Fitting a helical minibinder to the FilR1 middle domain

The site on this Lachnospiraceae target, the methanogenesis regulatory protein FilR1 middle domain-containing protein, is a chemical patchwork. Its β-strands expose greasy side chains among polar and charged ones, and a neighboring loop offers phenylalanine and methionine. A binder has to cover the nonpolar surface without stranding the polar groups.

Target sequence: MISFSIENTKTFMAGLLKSSMFDDFEVRSFLVTTFTTFEIHCDYNSNFFTDVIEEEREKRKICLWKDIKNYAFDIIKGDKLPKSIKIIFCADRETMDSIYTNSSAMFMNVIFEEGKLKIITGFSPKEFTMDKTGEYEWDKYVKEFLHKNKIISTQE

Starting design, 83 residues: DPMLSDEEIQRRIREARAKNRAAVGAPGITFEQLMRALSDLEDALVALYPRAGPANRRILEALVRRVFARKHEYNQTLGRPLQ

Here is the predicted structure of the unmutated complex.
């Protein structure tokens, strides 16, 4: 597990809400407190759509960030930052397999509270192991991901 | 790293778990602090594994499995208590 402290909240929020940076991540949890608390349960209800030709949509179990980003923007937009943001991103299967095949989940936990923005990594192996290589590969990937998207952070 | 006696391994397991219990019991613990406490416990247990005999390796595996399950659960709940 690594904790990244994000130096520029405004730059990060632009990446989150106005770019494709997080678009392909699964949203395992969404909790935002402004004047009230907004919670989005991101279980994907494929039965809502009648177009069965899109087999990828039919297999999806969890919404991606791109599915809810516009609603998240409406919740967060304005001159005031939220009192808190707690979003659990998980890498999709394709991304996880490109990083480390013995993975069941690769988490990026976006936590904004008390004016501080942090990203906290998490890793769950598919098969039990004492080998932490998968966790280290995910932590390295997240560090590079932040750098590629011009997000300045300090690791701690 | 040299092997440790079964007694020394068990002593270090108890020490790591006691430290974790104290950290997790802190009032107003944040999600980050909770995940860090679990990560520190995991690191301590994993570091002991190659230095332990067969019986204690089975104990360490059981404990690390529990840590993995708790970390996974807290990532699903944002560290909120299960209530």
């Amino acid at each position: 597990m690594i904790s990244f402290s994000i130096e520029n909240t405004k730059t990060f929020m632009a990446g989150l809400l106005k770019s494709s940076m997080f678009d392909d991540f699964e949203v395992r949890s969404f909790l935002v407190t402004t004047f009230t608390t907004f919670e989005i349960h991101c279980d994907y209800n494929s039965n809502f759509f009648t177009d069965v030709i899109e087999e990828e949509r039919e297999k999806r179990k969890i919404c991606l960030w791109k599915d809810i980003k516009n609603y998240a923007f409406d919740i967060i937009k304005g001159d005031k930052l939220p009192k808190s943001i707690k979003i659990i991103f998980c890498a999709d299967r394709e991304t996880m397999d490109s990083i480390y095949t013995n993975s069941s989940a690769m988490f990026m936990n976006v936590i904004f509270e008390e004016g501080k923005l942090k990203i906290i990594t998490g890793f769950s192996p598919k098969e039990f192991t004492m080998d932490k290589t998968g966790e280290y590969e995910w932590d390295k990937y997240v560090k590079e991901f932040l750098h590629k998207n011009k997000i300045i952070s300090t690791q701690e | 790293d040299p092997m440790l006696s079964d007694e020394e391994i068990q002593r270090r397991i108890r020490e790591a778990r006691a430290k974790n219990r104290a950290a997790v019991g802190a009032p107003g613990i944040t999600f980050e602090q909770l995940m860090r406490a679990l990560s520190d416990l995991e690191d301590a247990l994993v570091a002991l594994y190659p230095r332990a005999g067969p019986a204690n390796r089975r104990i360490l595996e059981a404990l690390v499995r529990r840590v993995f399950a708790r970390k996974h659960e807290y990532n699903q709940t944002l560290g909120r208590p299960l209530q």

The binder meets the site with its second and third helices and the loop that follows them. All mutations are in the binder. The structures and effects described here come from computation, not experiment.

1. Glu61Asp shortens a helix 3 side chain that lies against the target's Phe128 and Met130. The mutant scores level with the starting design and is not kept. Asp61 still reaches Phe128 but not Met130, so that contact seems dispensable.

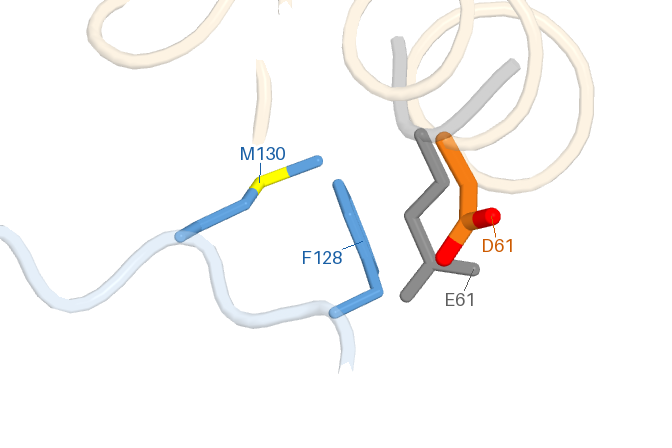
Glu61Asp near Phe128 and Met130, with the old side chain in gray, the new one in orange and target residues in blue. Only one of the repeated predictions is pictured each time, with dashes for its possible hydrogen bonds; only those that persist from model to model count as bonds in the text.

2. Arg66Glu/Asn75Tyr/Arg80Glu changes Arg66, which has no lasting target contact; Asn75, which touches target Phe107 and hydrogen-bonds to Asn109; and Arg80, which forms a salt bridge with target Glu39. The predicted effect is neutral, and the starting design stays. Tyr75 keeps the hydrogen bond and extends to target Gly122, while neither glutamate finds a partner. Added packing may offset the lost bridge, or neither may matter much.

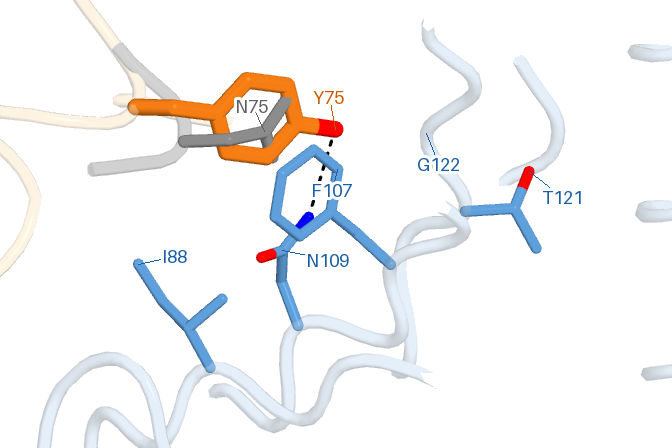
Asn75Tyr beside target Phe107, Asn109 and Gly122.

3. Met35Ile replaces a helix 2 residue that only grazes the target's Met1. It is computed to be favorable and becomes the best design so far. Ile35 sits properly against Met1, probably because a compact, branched side chain fills this spot better than flexible methionine.

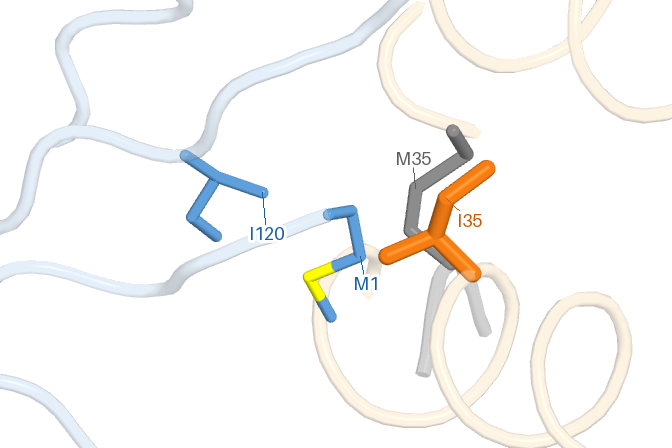
Met35Ile with target Met1 and Ile120.

4. Phe68Gln/Asn75Arg/Leu78Gly alters Phe68, which rests on target Pro125 and Phe128; Asn75, at target Phe107 and Asn109; and Leu78, against target Lys86, Ile88 and Asn109. The mutant outperforms the best design so far in silico and replaces it. Gln68 retains Phe128 and hydrogen-bonds to the backbone of target Thr129. Arg75 lies across Phe107 and Gly122, Gly78 gives up most of the leucine's contact, and binder Gln76 gains a hydrogen bond to target Arg28. The new polar contacts may outweigh the lost packing, but no single mutation can be credited.

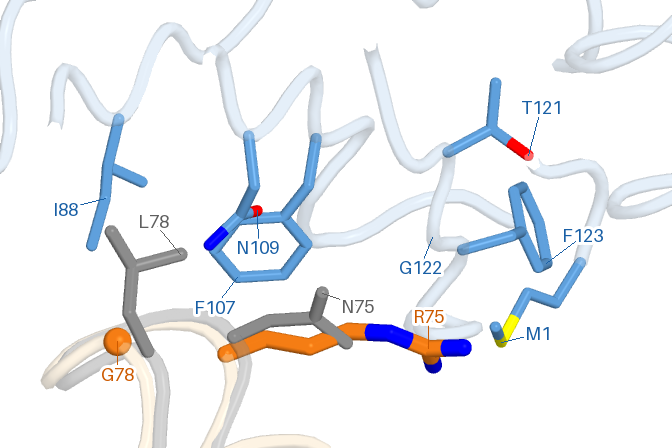
Asn75Arg and Leu78Gly among target Ile88, Phe107, Asn109 and Gly122.

5. Glu32His changes a helix 2 glutamate that hydrogen-bonds to target Ser3, forms a salt bridge with Lys118 and touches Ile120, while sitting near the like-charged target Glu156. The predicted effect is negative, and Glu32 stays. Histidine hydrogen-bonds to both Ser3 and Lys118 and still meets Ile120, so the missing charge pair is the likeliest cost.

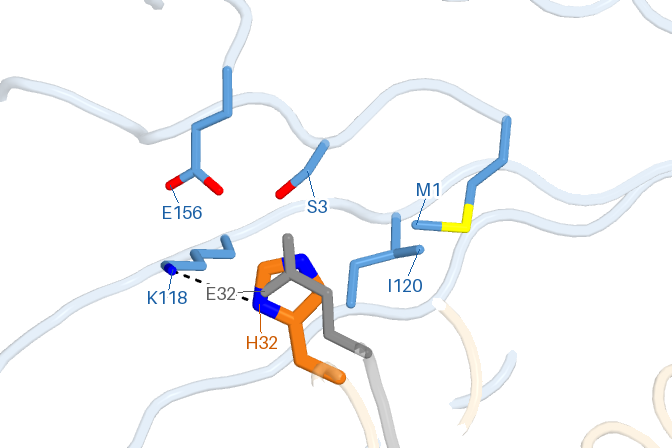
Glu32His with target Ser3, Lys118, Ile120 and Glu156.

6. Phe31Glu/Glu32Met swaps the character of two neighbors: Phe31, which covers target Asn109, Ile111 and Ile120, and Glu32, the partner of target Ser3 and Lys118. The mutant scores below the best design so far and is dropped. Glu31 makes no sustained contact, and Met32 reaches the isoleucines but forms no polar bonds. Moving the acid and the hydrophobe apparently separates each from its preferred partners.

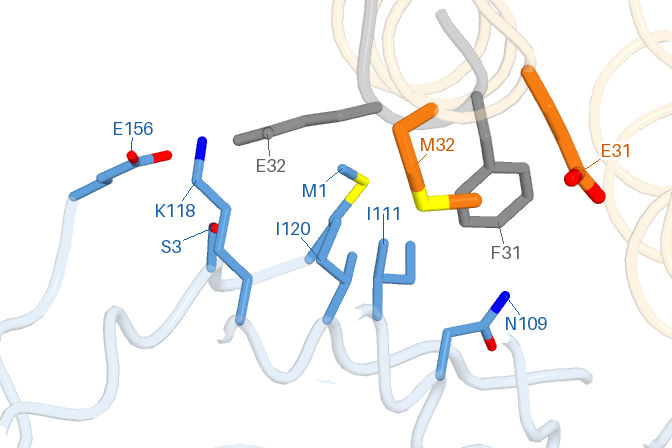
Phe31Glu and Glu32Met facing target Asn109, Ile111, Lys118 and Ile120.

7. Phe31Tyr/Glu32Ala/Val46Ile changes the same pair, with their contacts on the target strands, along with Val46, which touches target Met130. This is computed to be unfavorable and is not adopted. Tyr31 hydrogen-bonds to Asn109 but leaves Ile120, which Ala32 only brushes, while Ile46 keeps Met130. The new hydrogen bond probably cannot repay the uncovered Ile120 and the loss of the glutamate's polar partners.

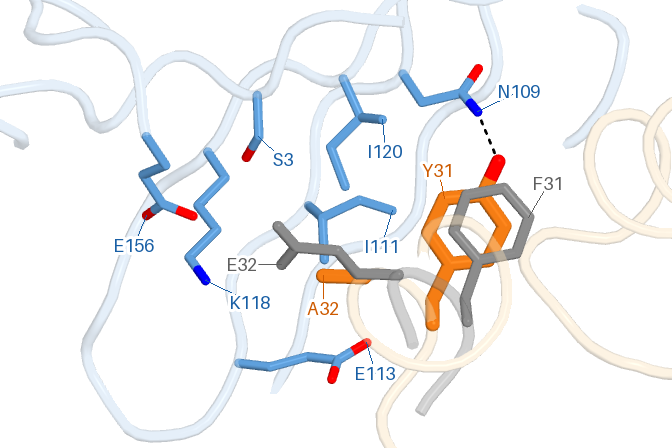
Phe31Tyr and Glu32Ala with target Asn109, Ile111, Lys118 and Ile120.

8. Glu32Lys/Leu60Val/Arg75Ala reverses the charge facing target Lys118, trims Leu60, which just reaches target Met130, and removes the arginine lying over target Phe107 and Gly122. It is predicted to weaken binding greatly and is discarded. The binder settles in a different position, with Lys32 against target Glu156, Val60 out of contact, and Ala75 at target Met1 and Phe107, its backbone hydrogen-bonded to Asn109. Losing the salt bridge and the long arginine together may leave the original placement poorly anchored.

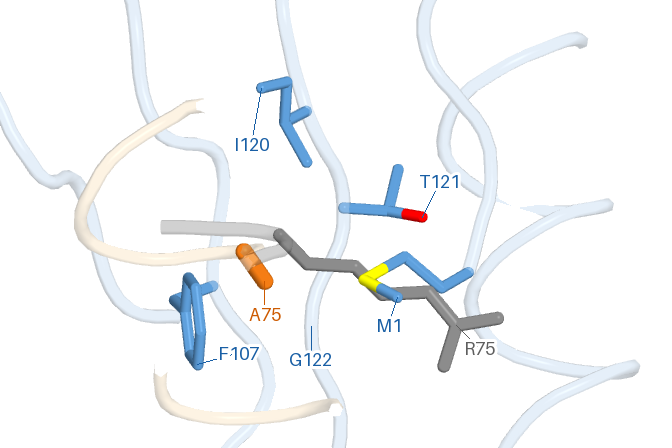
Arg75Ala near target Met1, Phe107 and Gly122, with the old binder superimposed on the new pose.

9. Ile35Val/Glu61Asp shortens the side chains touching target Met1 and Phe128, respectively. The computed result is essentially unchanged, so neither mutation is carried forward. Val35 still meets Met1, suggesting that the smaller branched residue suffices. Asp61 only skims Phe128 and Met130, again implying that little depends on this position.

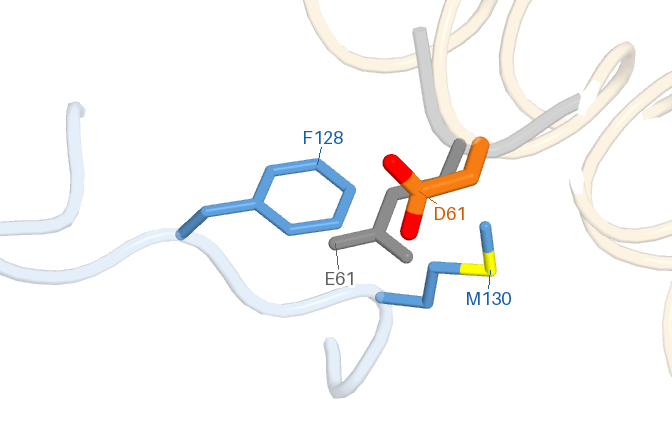
Glu61Asp beside target Phe128 and Met130.

10. Glu32Gln preserves the shape of the side chain that pairs with target Ser3 and Lys118 but removes its charge. It underperforms in silico and is set aside. Gln32 hydrogen-bonds to Ser3, Lys118 and even target Glu156, and keeps Ile120. Binder Val46 also slips off target Met130, but so close a substitution points to the salt bridge being worth more than neutral hydrogen bonds.

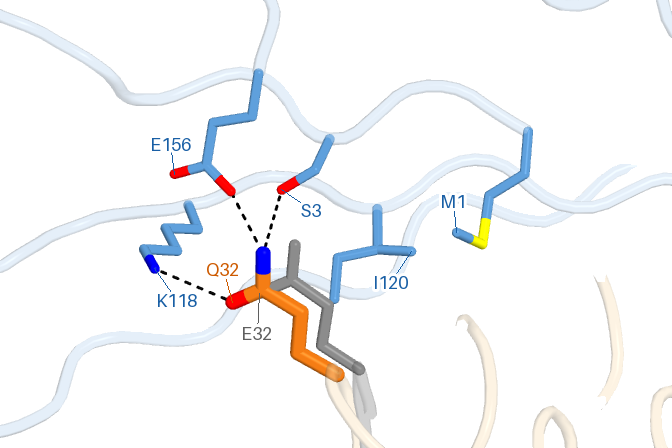
Glu32Gln with target Ser3, Lys118 and Glu156.

11. Glu32Thr puts a short, branched residue where glutamate reaches target Ser3, Lys118 and Ile120. The mutant scores below the best design so far, which stands. Thr32 retains only Ile120, and the binder's Phe31 loses target Asn109 and Ile120. Threonine seems too short for the polar partners, and the disturbance spreads to its neighbor.

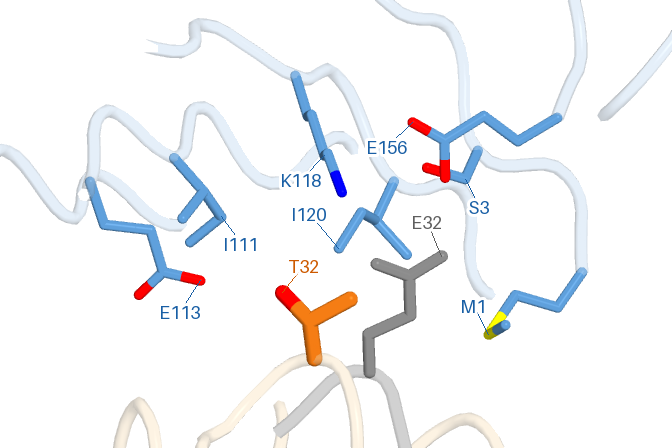
Glu32Thr among target Ser3, Lys118 and Ile120.

12. Glu32Arg/Glu61Ile replaces the acid paired with target Lys118 and the one resting on target Phe128. The predicted effect is negative, and both glutamates stay. Arg32 keeps Ser3 and Ile120 and forms a salt bridge with target Glu156, while Ile61 maintains the Phe128 contact. A bridge to Glu156 appears to be a poor substitute for one to Lys118, though Ile61 could share the blame.

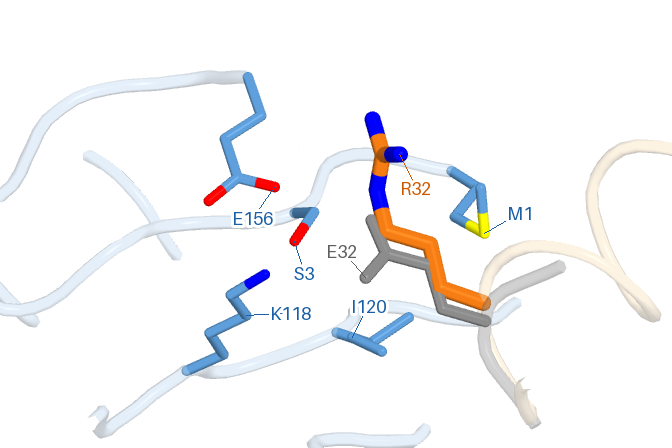
Glu32Arg with target Ser3, Lys118 and Glu156.

13. Gln68Arg lengthens and charges a residue that touches target Phe128 and hydrogen-bonds to the Thr129 backbone. It is predicted to weaken binding and is not retained. Arg68 preserves the hydrogen bond but leaves Phe128. Binder Phe31, Ile35 and His72 also lose target Ile120, Met1 and Phe107, respectively, so the larger side chain may unsettle the fit well beyond its own position.

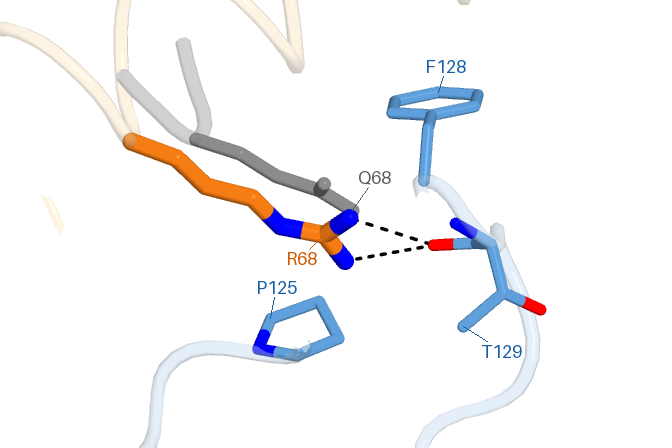
Gln68Arg beside target Pro125, Phe128 and Thr129.

14. Phe31Ser/Tyr49Lys removes two aromatic rings, one over target Asn109, Ile111 and Ile120 and the other against target Met130. The mutant scores far below the best design so far and is abandoned. Lys49 still contacts Met130, whereas Ser31 holds on to nothing. The uncovered isoleucines are the more plausible cause, although the mutations are not tested apart.

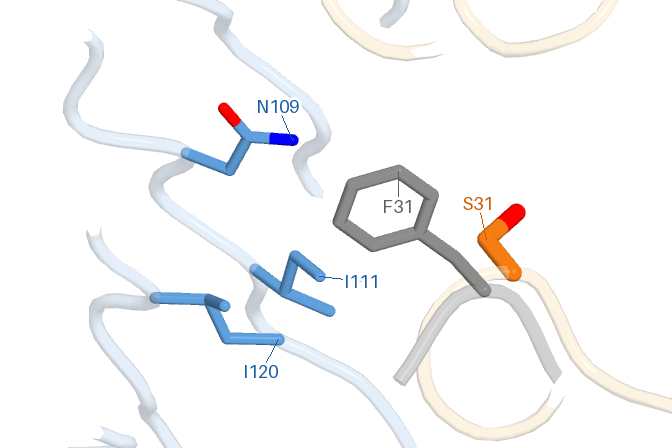
Phe31Ser opposite target Asn109, Ile111 and Ile120.

15. Phe31Lys/Ile35Leu/Glu61Pro changes the ring covering the target's Ile111 and Ile120, the residue against target Met1, and the one against target Phe128. It is computed to be strongly unfavorable and goes no further. Leu35 and Pro61 keep their partners, but Lys31 only grazes target Ile88 and Asn109, and binder Glu32 loses its bonds to Ser3 and Lys118. A charge probably suits the nonpolar patch badly, and proline may also strain helix 3.

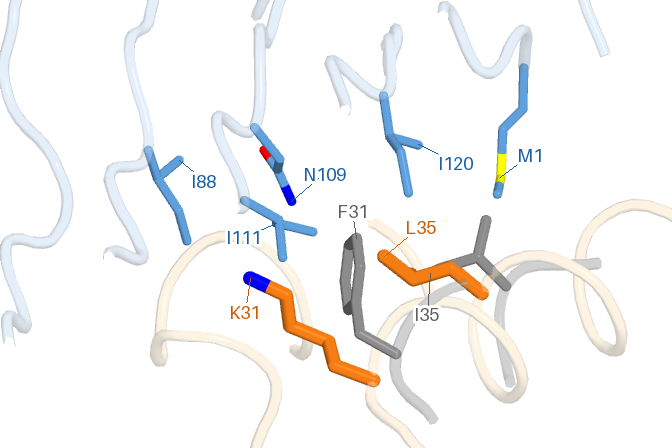
Phe31Lys and Ile35Leu with target Met1, Ile88, Asn109, Ile111 and Ile120.

16. Ile35Arg/Arg75Lys replaces the hydrophobe at target Met1 and the arginine over target Phe107 and Gly122. The mutant underperforms by a wide margin in silico and is left behind. The binder is displaced: Arg35 now meets Phe107, Lys75 moves to target Ala105, and binder Phe31 and His72 lose target Ile120 and Phe107, respectively. A long cation may not fit where compact hydrophobes do, and lysine lacks arginine's flat group for lying against a ring.

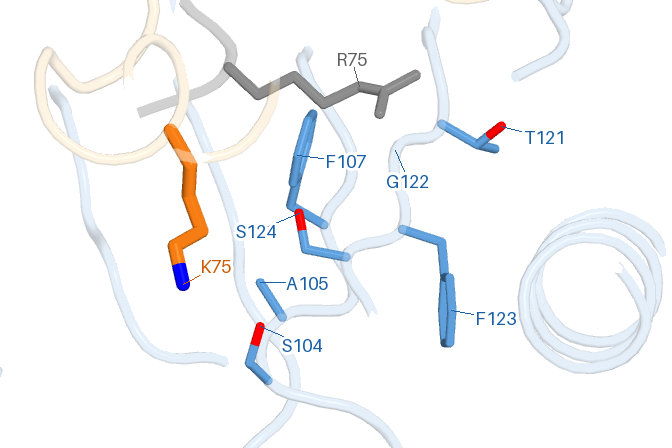
Arg75Lys near target Ala105, Phe107 and Gly122.

17. Arg36Phe/Gly78Asn changes a helix 2 arginine that touches target Met1 and a loop glycine in faint contact with target Ile88 and Asn109. It is predicted to strengthen binding and becomes the best design so far. Phe36 covers both Met1 and target Ser3, while Asn78 rests against Ile88 and hydrogen-bonds to Asn109. Binder Glu32 also adds packing against target Lys118. Either mutation, or both, could account for the gain.

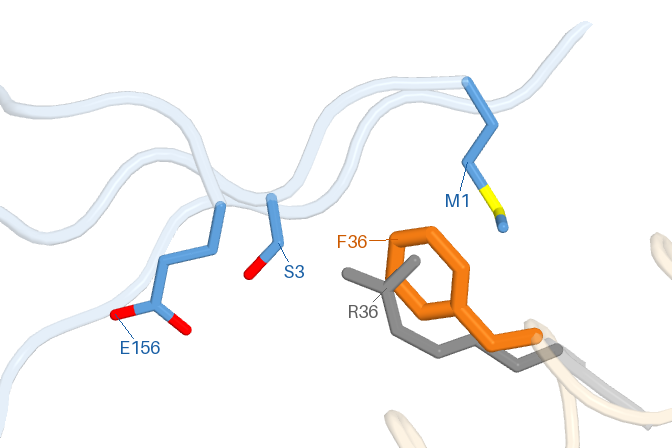
Arg36Phe with target Met1, Ser3 and Glu156.

The last mutant is the best design overall. It carries Met35Ile/Arg36Phe/Phe68Gln/Asn75Arg/Gly78Asn, with that glycine itself having replaced the original Leu78. It scores far above the starting design, and its interface is predicted with confidence.

Final design: DPMLSDEEIQRRIREARAKNRAAVGAPGITFEQLIFALSDLEDALVALYPRAGPANRRILEALVRRVQARKHEYRQTNGRPLQ

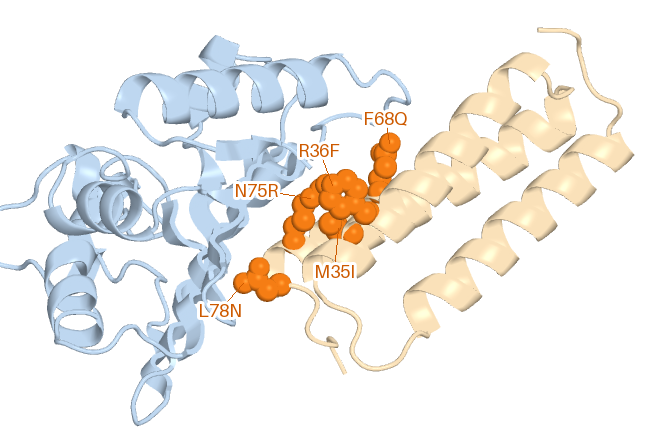
The final complex, with the target in pale blue, the binder in pale orange and side chains that differ from the start as orange spheres.

On helix 2, the predictions favor phenylalanine at binder position 31, covering target Ile111 and Ile120, and glutamate at 32, pairing with target Lys118 and Ser3 despite the nearby Glu156. Every replacement of either scores lower, though only position 32 is changed alone. Beside target Met1, they favor a branched hydrophobe, isoleucine or valine, at binder position 35.

On helix 3, the favored design has Gln68 touching target Phe128 while bonding to the Thr129 backbone, and Arg75 over target Phe107 and Gly122. These, like Phe36 at target Met1 and Asn78 at target Asn109, earn their support only in combinations. Binder position 61 tolerates a shorter acid. The unmutated Asp43, Val64 and His72 add contacts to target Lys132, Met130 and Ser124, respectively, but their worth is untested.

The predictions argue against small or charged residues at binder position 31, neutral or positive ones at 32, and arginine at 68. They also counsel caution over arginine at 35 and shortening Arg75, since mutants containing those changes dock differently and score far lower.